Tuning a nanobody against a putative sigma-54 modulation protein

The target, a putative sigma-54 modulation protein from Fibrobacterota, or possibly one domain of it: MDVQISARHCTISDTLQDHLKEEVEALGKFYPNITSASIVLDRISDLSRHCEISLNVKGAVVVASADEENMGKAIDTALERAKVQLKKANEKQKAHQAEPVSNVTTPQ

The starting nanobody: QVQLVESGGGLVQPRGSLRLSCAASGFTSKIFSMSWYRQAPGKEREMVSTIYIFVGDINYSDSVKGRFTISRDNAKNTVYLHMNSLKPEDTAVYYCNAKVIASSPWGQGTQVTVSS

The site is mostly helical, with one target stretch around His19, Glu22 and Glu23, another around Lys73 and Asp76, and a loop carrying Glu69 and Asn70. The nanobody, numbered sequentially rather than by an antibody scheme, meets it with all three binding loops, CDR1 to CDR3. All structures and binding outcomes here are computed estimates, and none has been measured. Each round changes the baseline, meaning the best design so far.

Round 1 tests p.Phe32Tyr/p.Asp57His/p.Lys99Leu. Predicted verdict: a large loss. The binder's Phe32 had rested on target His19, Ile75 and Asp76, its Asp57 hydrogen-bonded to the target backbone at Met71 and Gly72, and its Lys99 formed a salt bridge with Asp76. Leucine cannot keep that charge pairing, but with no reliable pose, no single change can be blamed.

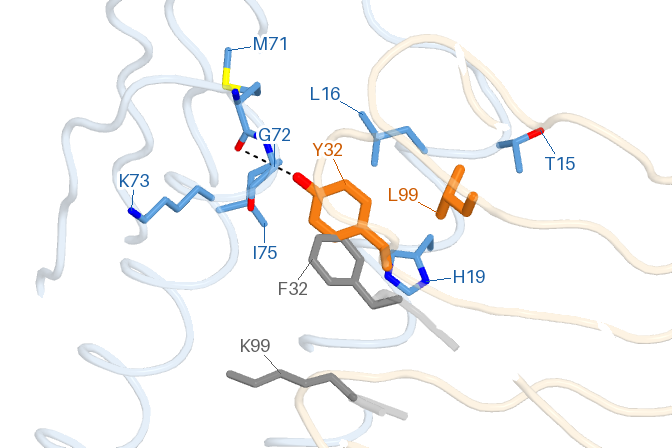
Changes p.Phe32Tyr/p.Lys99Leu near target His19, Gly72 and Ile75, with old side chains gray, new ones orange and target residues blue. Here and below, any dashes link polar atoms that lie close in one sampled model; some don't hold up in repeat predictions, and the text doesn't count them.

What p.Asn59Glu does in round 2, basically, is leave predicted binding as it was. In CDR2, Asn59 hydrogen-bonds to target Glu69 and Asn70. Glutamate instead pairs with target Lys73 but sits near the like charge of Glu69, and the effects plausibly cancel. The baseline stays.

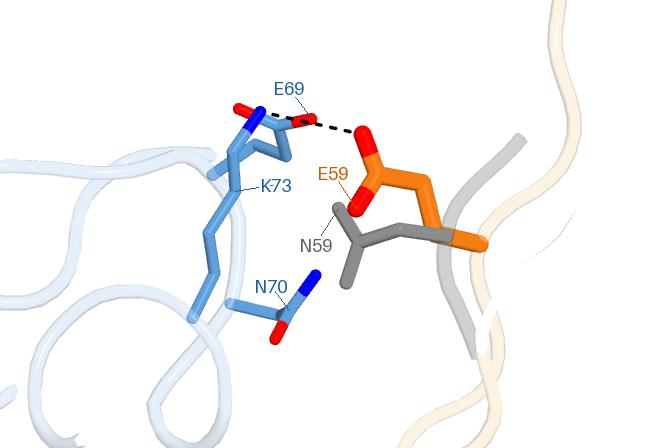
Change p.Asn59Glu with target Glu69, Asn70 and Lys73.

When p.Lys30Arg/p.Phe32Asn/p.Val55Leu is introduced in round 3, predicted binding improves. In CDR1, Asn32 replaces the ring's packing with hydrogen bonds to target His19 and Glu23, while Arg30 gives up the salt bridge to target Glu22 and only grazes Glu23. In CDR2, the longer Leu55 keeps target Leu16 and reaches Met71, a hydrophobic match. Binder Ser33 also gains a hydrogen bond to target Asp76. All three changes enter the baseline, their separate shares unresolved.

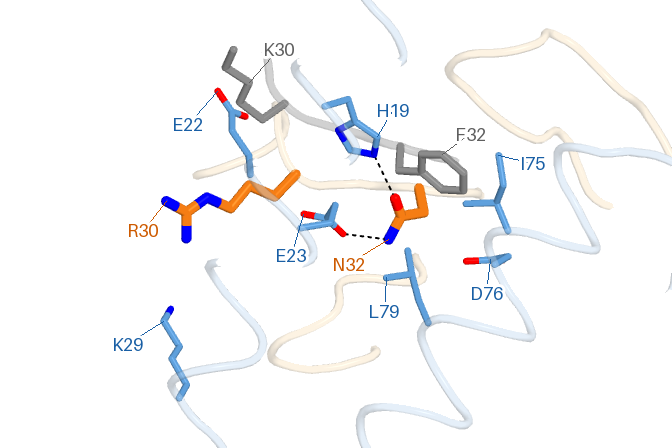
Changes p.Lys30Arg/p.Phe32Asn with target His19, Glu22, Glu23 and Asp76.

In round 4, p.Arg30Lys/p.Ile58Trp/p.Ile101Thr is predicted to perform far worse than the baseline. Binder Arg30 and Ile58 had only brushed the target, whereas Ile101 in CDR3 lay against target Glu23, Leu27, Leu79 and Lys83. Threonine offers those leucines less hydrophobic surface, and tryptophan adds considerable bulk, but the model finds no convincing placement to show which matters.

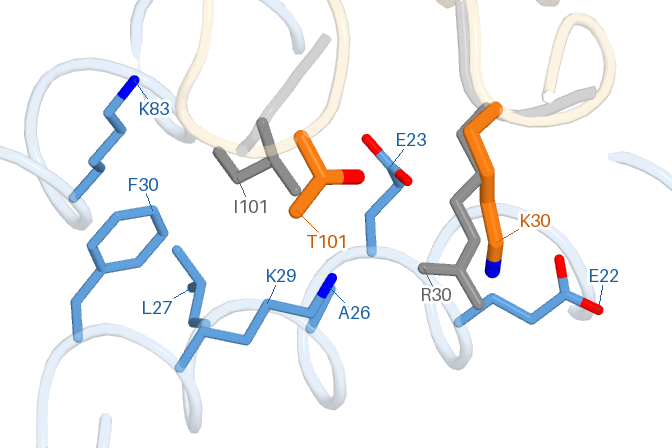
Changes p.Arg30Lys/p.Ile101Thr overlaid on the baseline's pose, near target Glu23, Leu27 and Lys83.

Round 5's variant, p.Arg30His/p.Asn32Ile, is a far worse predicted binder than the baseline. Its pose is too uncertain to read. An isoleucine side chain cannot make the hydrogen bonds that binder Asn32 made to target His19 and Glu23, a likely cost, though histidine at binder position 30 may contribute.

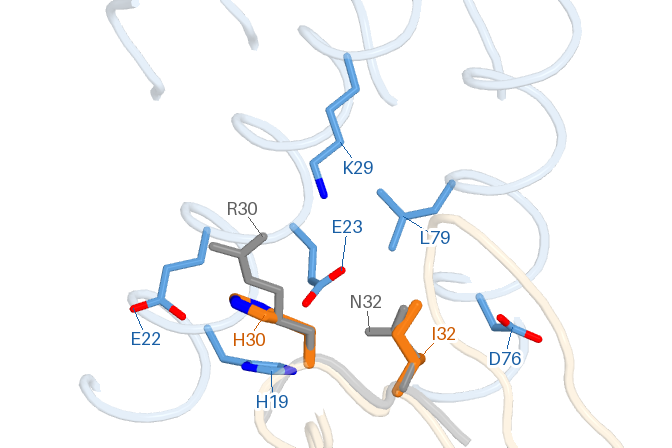
Changes p.Arg30His/p.Asn32Ile near target His19, Glu22 and Glu23.

Round 6 tests p.Phe54Tyr. Predicted verdict: a gain. Either ring at this CDR2 position lies against target Thr15 and His19. Elsewhere, binder Arg30 gains a salt bridge to target Glu23, and binder Lys99 meets target Glu80. The added hydroxyl may suit this fairly polar spot, though its own contacts don't explain the gain. Tyr54 joins the baseline.

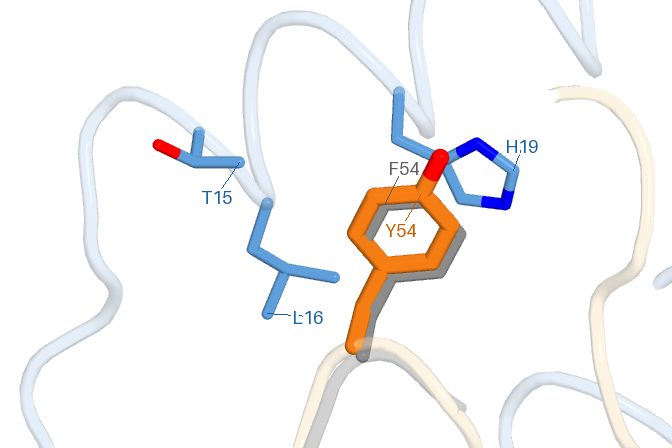
Change p.Phe54Tyr with target Thr15, Leu16 and His19.

What p.Tyr52Gln/p.Tyr54Val does in round 7 is sharply reduce predicted binding. Both CDR2 rings go: Tyr52 from target Gly72, Lys73 and Asp76, and Tyr54 from target Thr15 and His19. Losing these broad, flat surfaces may be why no dependable pose emerges.

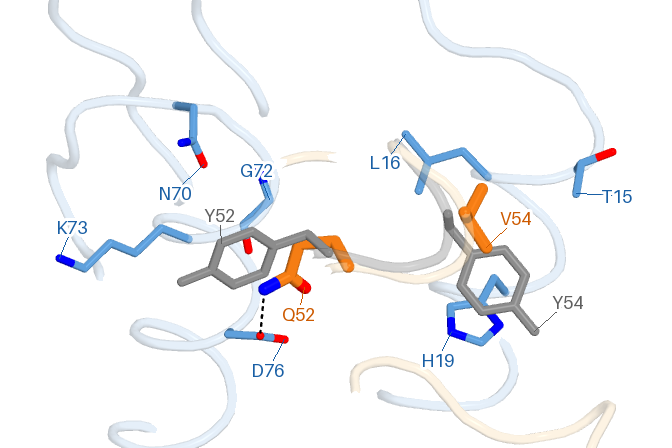
Changes p.Tyr52Gln/p.Tyr54Val near target Thr15, His19, Gly72 and Lys73.

With p.Ile58Thr in round 8, predicted binding holds steady. Both side chains only skim target Asn70, so this CDR2 position seems to have little at stake in a swap between similar shapes. The baseline keeps isoleucine.

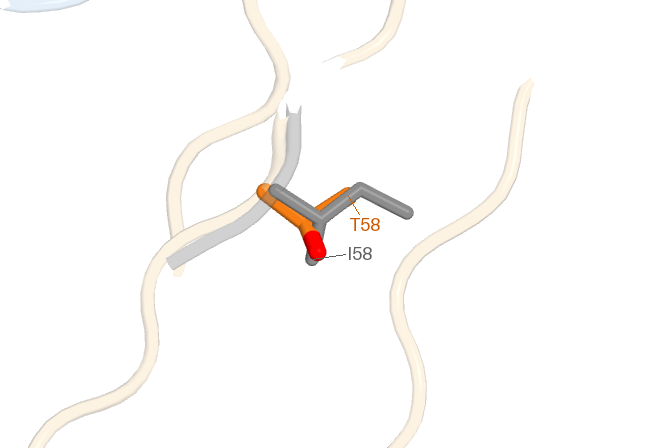
Change p.Ile58Thr, with no target residue close enough to draw.

In round 9, p.Ile58Thr/p.Ala102Phe performs on par with the baseline in the prediction. Binder Thr58 remains peripheral. In CDR3, Ala102 had hardly reached target Lys29 and Lys83, while phenylalanine spreads over Ala26, Leu27, Phe30, Tyr31 and Lys83. Binder Lys99 loses its packing on target Glu80, however. More contact brings no clear benefit here, and neither change is kept.

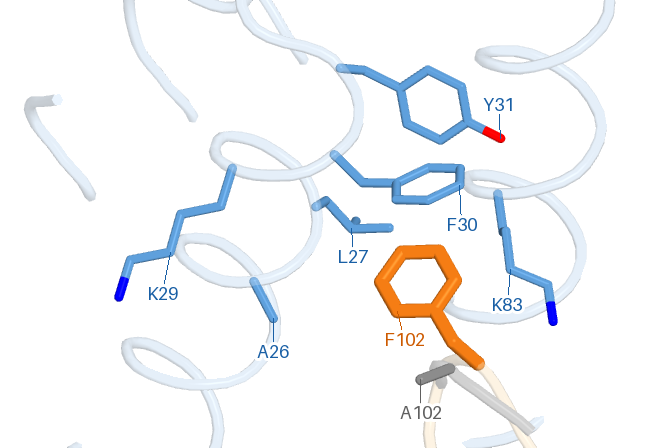
Change p.Ala102Phe with target Ala26, Leu27, Phe30 and Tyr31.

Round 10's variant, p.Tyr52Leu, is a far worse predicted binder than the baseline. This change alone leaves no trustworthy pose. Target Gly72 has no side chain, so the helix there can accept a flat ring like the binder's Tyr52, with Lys73 and Asp76 alongside. Branched leucine, lacking both ring and hydroxyl, presumably fits poorly.

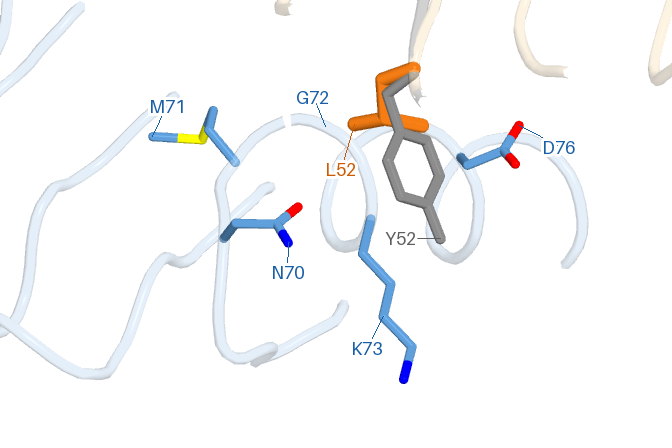
Change p.Tyr52Leu overlaid on the baseline's pose, near target Gly72, Lys73 and Asp76.

Round 11 tests p.Ile31Asn/p.Tyr54Phe/p.Ile58Phe. Predicted verdict: a loss. Binder positions 31 and 58 stay at the fringes of target His19 and Asn70, respectively. Binder Phe54 adds target Leu16 to its contacts, but binder Arg30 and Asn32 both lose their bonds to target Glu23. Undoing round 6 is a plausible cause, though not isolated here.

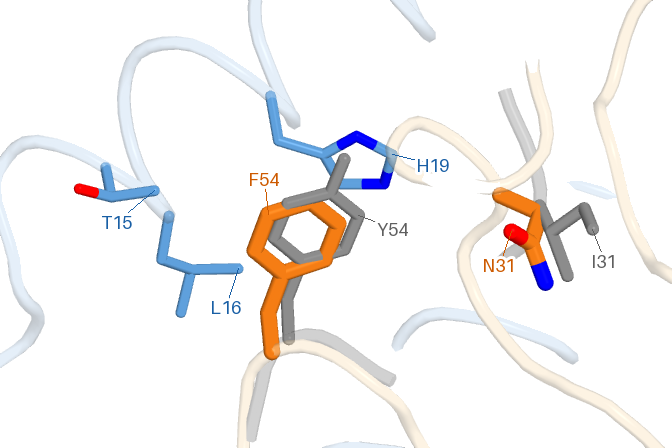
Changes p.Ile31Asn/p.Tyr54Phe near target Thr15, Leu16 and His19.

What p.Arg30Lys/p.Asn32Phe/p.Tyr54Phe does in round 12 is reduce predicted binding. Binder Arg30 had bridged to target Glu22 and Glu23, while lysine reaches only Glu22. Binder Phe32 returns to target His19, Ile75 and Asp76, giving up asparagine's hydrogen bonds, and Phe54 again adds target Leu16. The extra packing apparently fails to repay the polar contacts lost at Glu23.

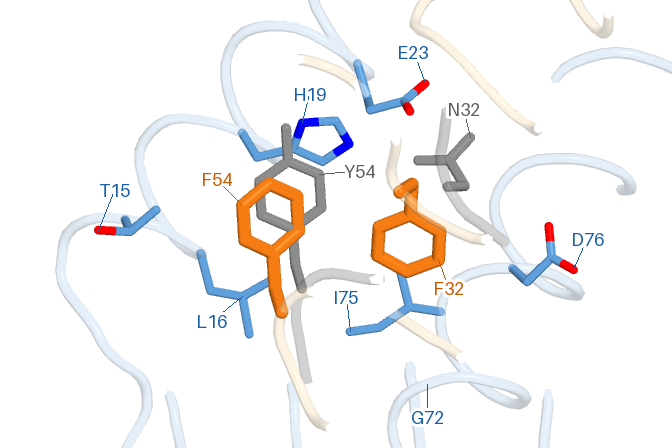
Changes p.Asn32Phe/p.Tyr54Phe with target Leu16, His19, Glu23 and Ile75.

When p.Ser33Thr/p.Asp57Ala/p.Asn59Gln is introduced in round 13, predicted binding declines steeply. Each replaced residue had made hydrogen bonds to the target: Ser33 to Asp76, Asp57 to the backbone of Gly72, and Asn59 to Glu69 and Asn70. Alanine removes a bonding group, and the other changes alter shape or reach. Without a credible pose, their effects can't be separated.

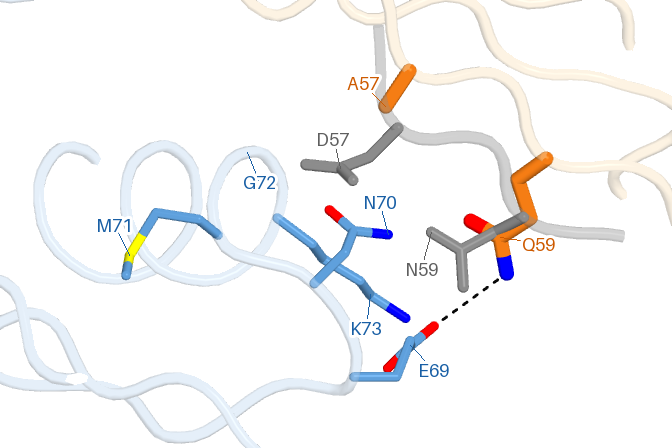
Changes p.Asp57Ala/p.Asn59Gln near target Glu69, Asn70 and Gly72.

In round 14, p.Asn32Phe is predicted to perform worse than the baseline. The ring settles on target His19 and Ile75 in place of hydrogen bonds to His19 and Glu23. Its binder neighbors suffer too, with Arg30 losing target Glu23 and Ser33 its bond to target Asp76. This isolates position 32 and suggests that a small amide suits these polar surroundings better than a hydrophobic ring.

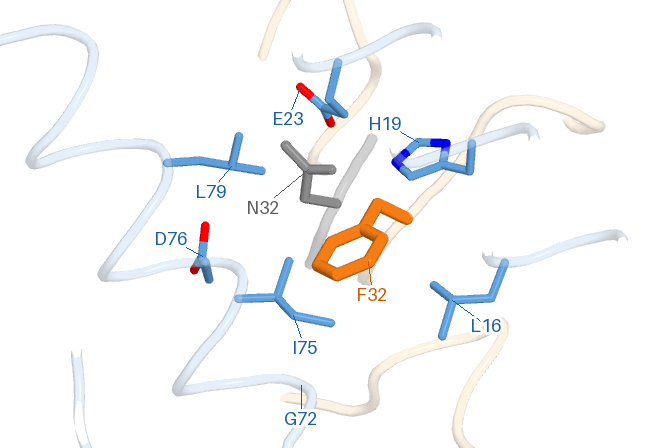
Change p.Asn32Phe with target His19, Glu23, Ile75 and Asp76.

Round 15's variant, p.Tyr54Phe/p.Asn59Ser/p.Ile101Thr, is a worse predicted binder than the baseline. Binder Phe54 and Ser59 keep their predecessors' partners. Binder Thr101 hydrogen-bonds to target Glu23 and touches Ala26 and Leu27, but loses isoleucine's packing on Phe30 and Leu79 and its backbone bond to Lys83. That looks like a poor trade, although reverting Tyr54 could also account for the decline.

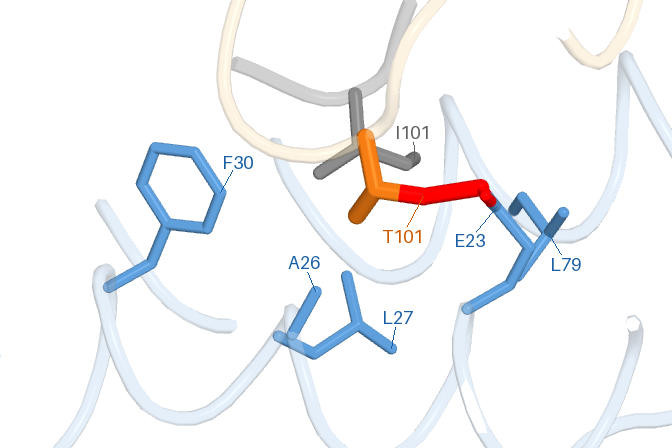
Change p.Ile101Thr with target Glu23, Leu27, Phe30 and Leu79.

Round 16 tests p.Val100Thr/p.Ala102Phe. Predicted verdict: a gain. Binder position 100 has no lasting target contact either way, while Phe102 covers target Ala26, Lys29 and Phe30, giving that helix far more nonpolar surface than alanine did. Binder Lys99 trades its salt bridge with target Glu80 for one with Asp76. Since Phe102 brought no gain in round 9, Thr100 may help indirectly, perhaps by shaping CDR3. Both enter the baseline.

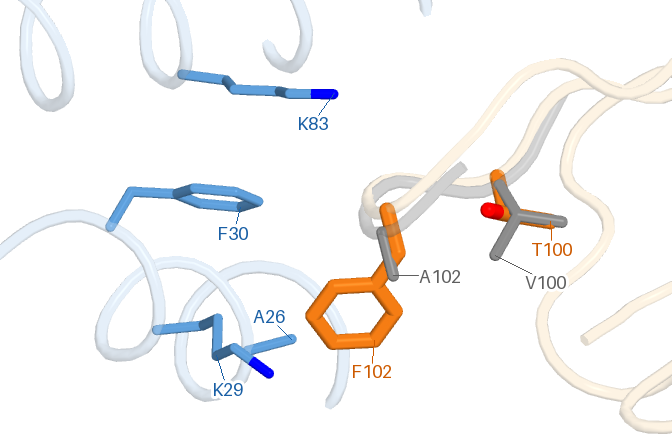
Changes p.Val100Thr/p.Ala102Phe near target Ala26, Lys29, Phe30 and Lys83.

What p.Asn32Asp/p.Ser33Tyr/p.Tyr52Trp does in round 17 is greatly reduce predicted binding. No pose is convincing, so the reasons are guesses. Binder Asp32 would put a negative charge beside target Glu23, where asparagine had hydrogen-bonded. The bulkier Tyr33 and Trp52 could crowd target Asp76, which serine only grazed and tyrosine already lay against.

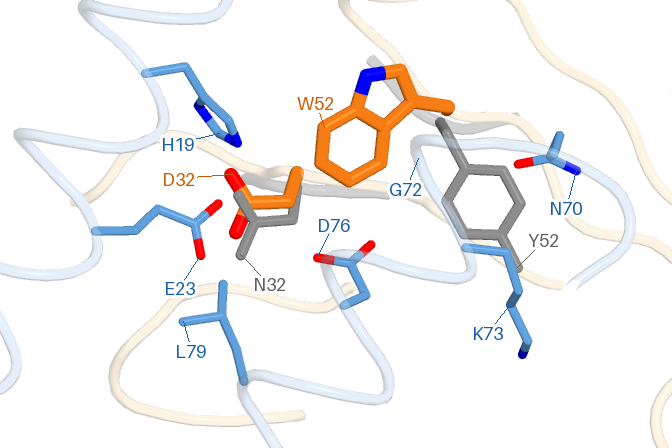
Changes p.Asn32Asp/p.Tyr52Trp near target His19, Glu23, Gly72 and Asp76.

With p.Ser33Asn in round 18, predicted binding holds steady. The longer CDR1 side chain turns a glancing contact with target Asp76 into a hydrogen bond. That bond may do little more than replace one to water, and the baseline keeps serine.

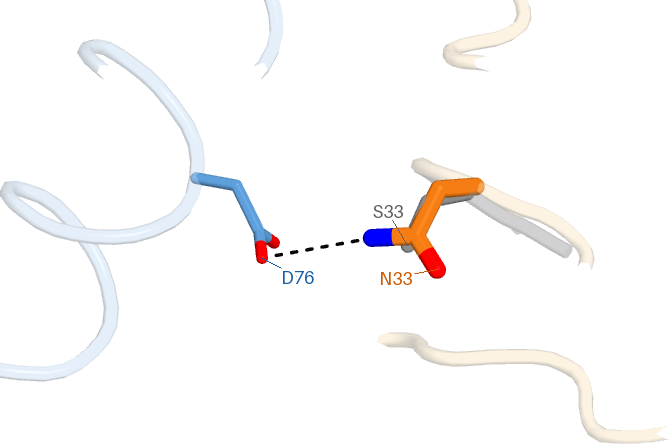
Change p.Ser33Asn with target Asp76.

In round 19, p.Tyr54Gly/p.Lys99Arg/p.Ile101Leu is predicted to perform worse than the baseline. Binder Arg99 keeps the salt bridge to target Asp76 but loses lysine's packing there and on Glu80. Binder Leu101 retains isoleucine's contacts and adds target Glu23. Glycine leaves target Thr15 and His19 without their ring, the likeliest cost, though the changes aren't tested apart.

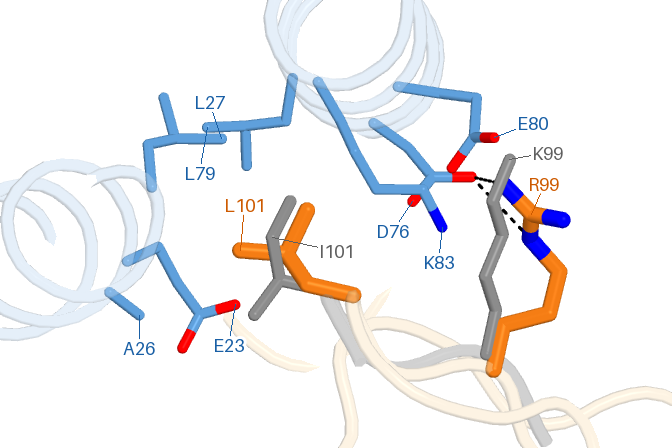
Changes p.Lys99Arg/p.Ile101Leu with target Leu27, Asp76, Leu79 and Glu80.

The best design overall comes from round 16 and carries p.Lys30Arg/p.Phe32Asn/p.Phe54Tyr/p.Val55Leu/p.Val100Thr/p.Ala102Phe. It is predicted to bind far better than the start, with a confidently modelled interface.

Its sequence: QVQLVESGGGLVQPRGSLRLSCAASGFTSRINSMSWYRQAPGKEREMVSTIYIYLGDINYSDSVKGRFTISRDNAKNTVYLHMNSLKPEDTAVYYCNAKTIFSSPWGQGTQVTVSS

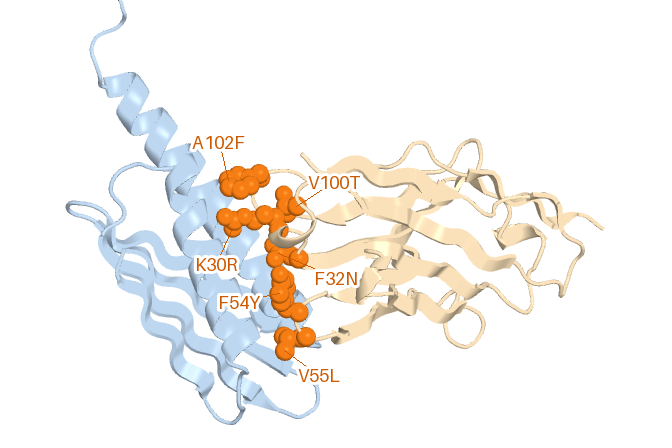
The final complex, with the target pale blue, the binder pale orange and side chains that differ from the start as orange spheres.

The predictions favor a binder that is polar at the target's His19 and Glu23, with a neutral amide at position 32 and, less certainly, arginine at 30. In CDR2 they favor tyrosine at 52 over target Gly72, Lys73 and Asp76, and at 54 over Thr15 and His19. Along with Asn32, these have the support of single changes.

The evidence is more circumstantial for the binder's Leu55 on target Leu16 and Met71, Asp57 and Asn59 hydrogen-bonding around the Glu69 to Gly72 stretch, and a positive charge at 99 facing Asp76. The same goes for a branched hydrophobic residue at 101 against target Leu27 and Leu79, and for Phe102 on Ala26, Lys29 and Phe30, which helps only in the variant that also has Thr100.

The predictions argue against hydrophobic residues at binder position 32, replacing Tyr52, or trimming Tyr54. They also counsel caution with a negative charge near target Glu23 and extra bulk around Asp76. Modest polar swaps at binder positions 33, 58 and 59 can be tolerated, but a new contact alone is no assurance of better predicted binding.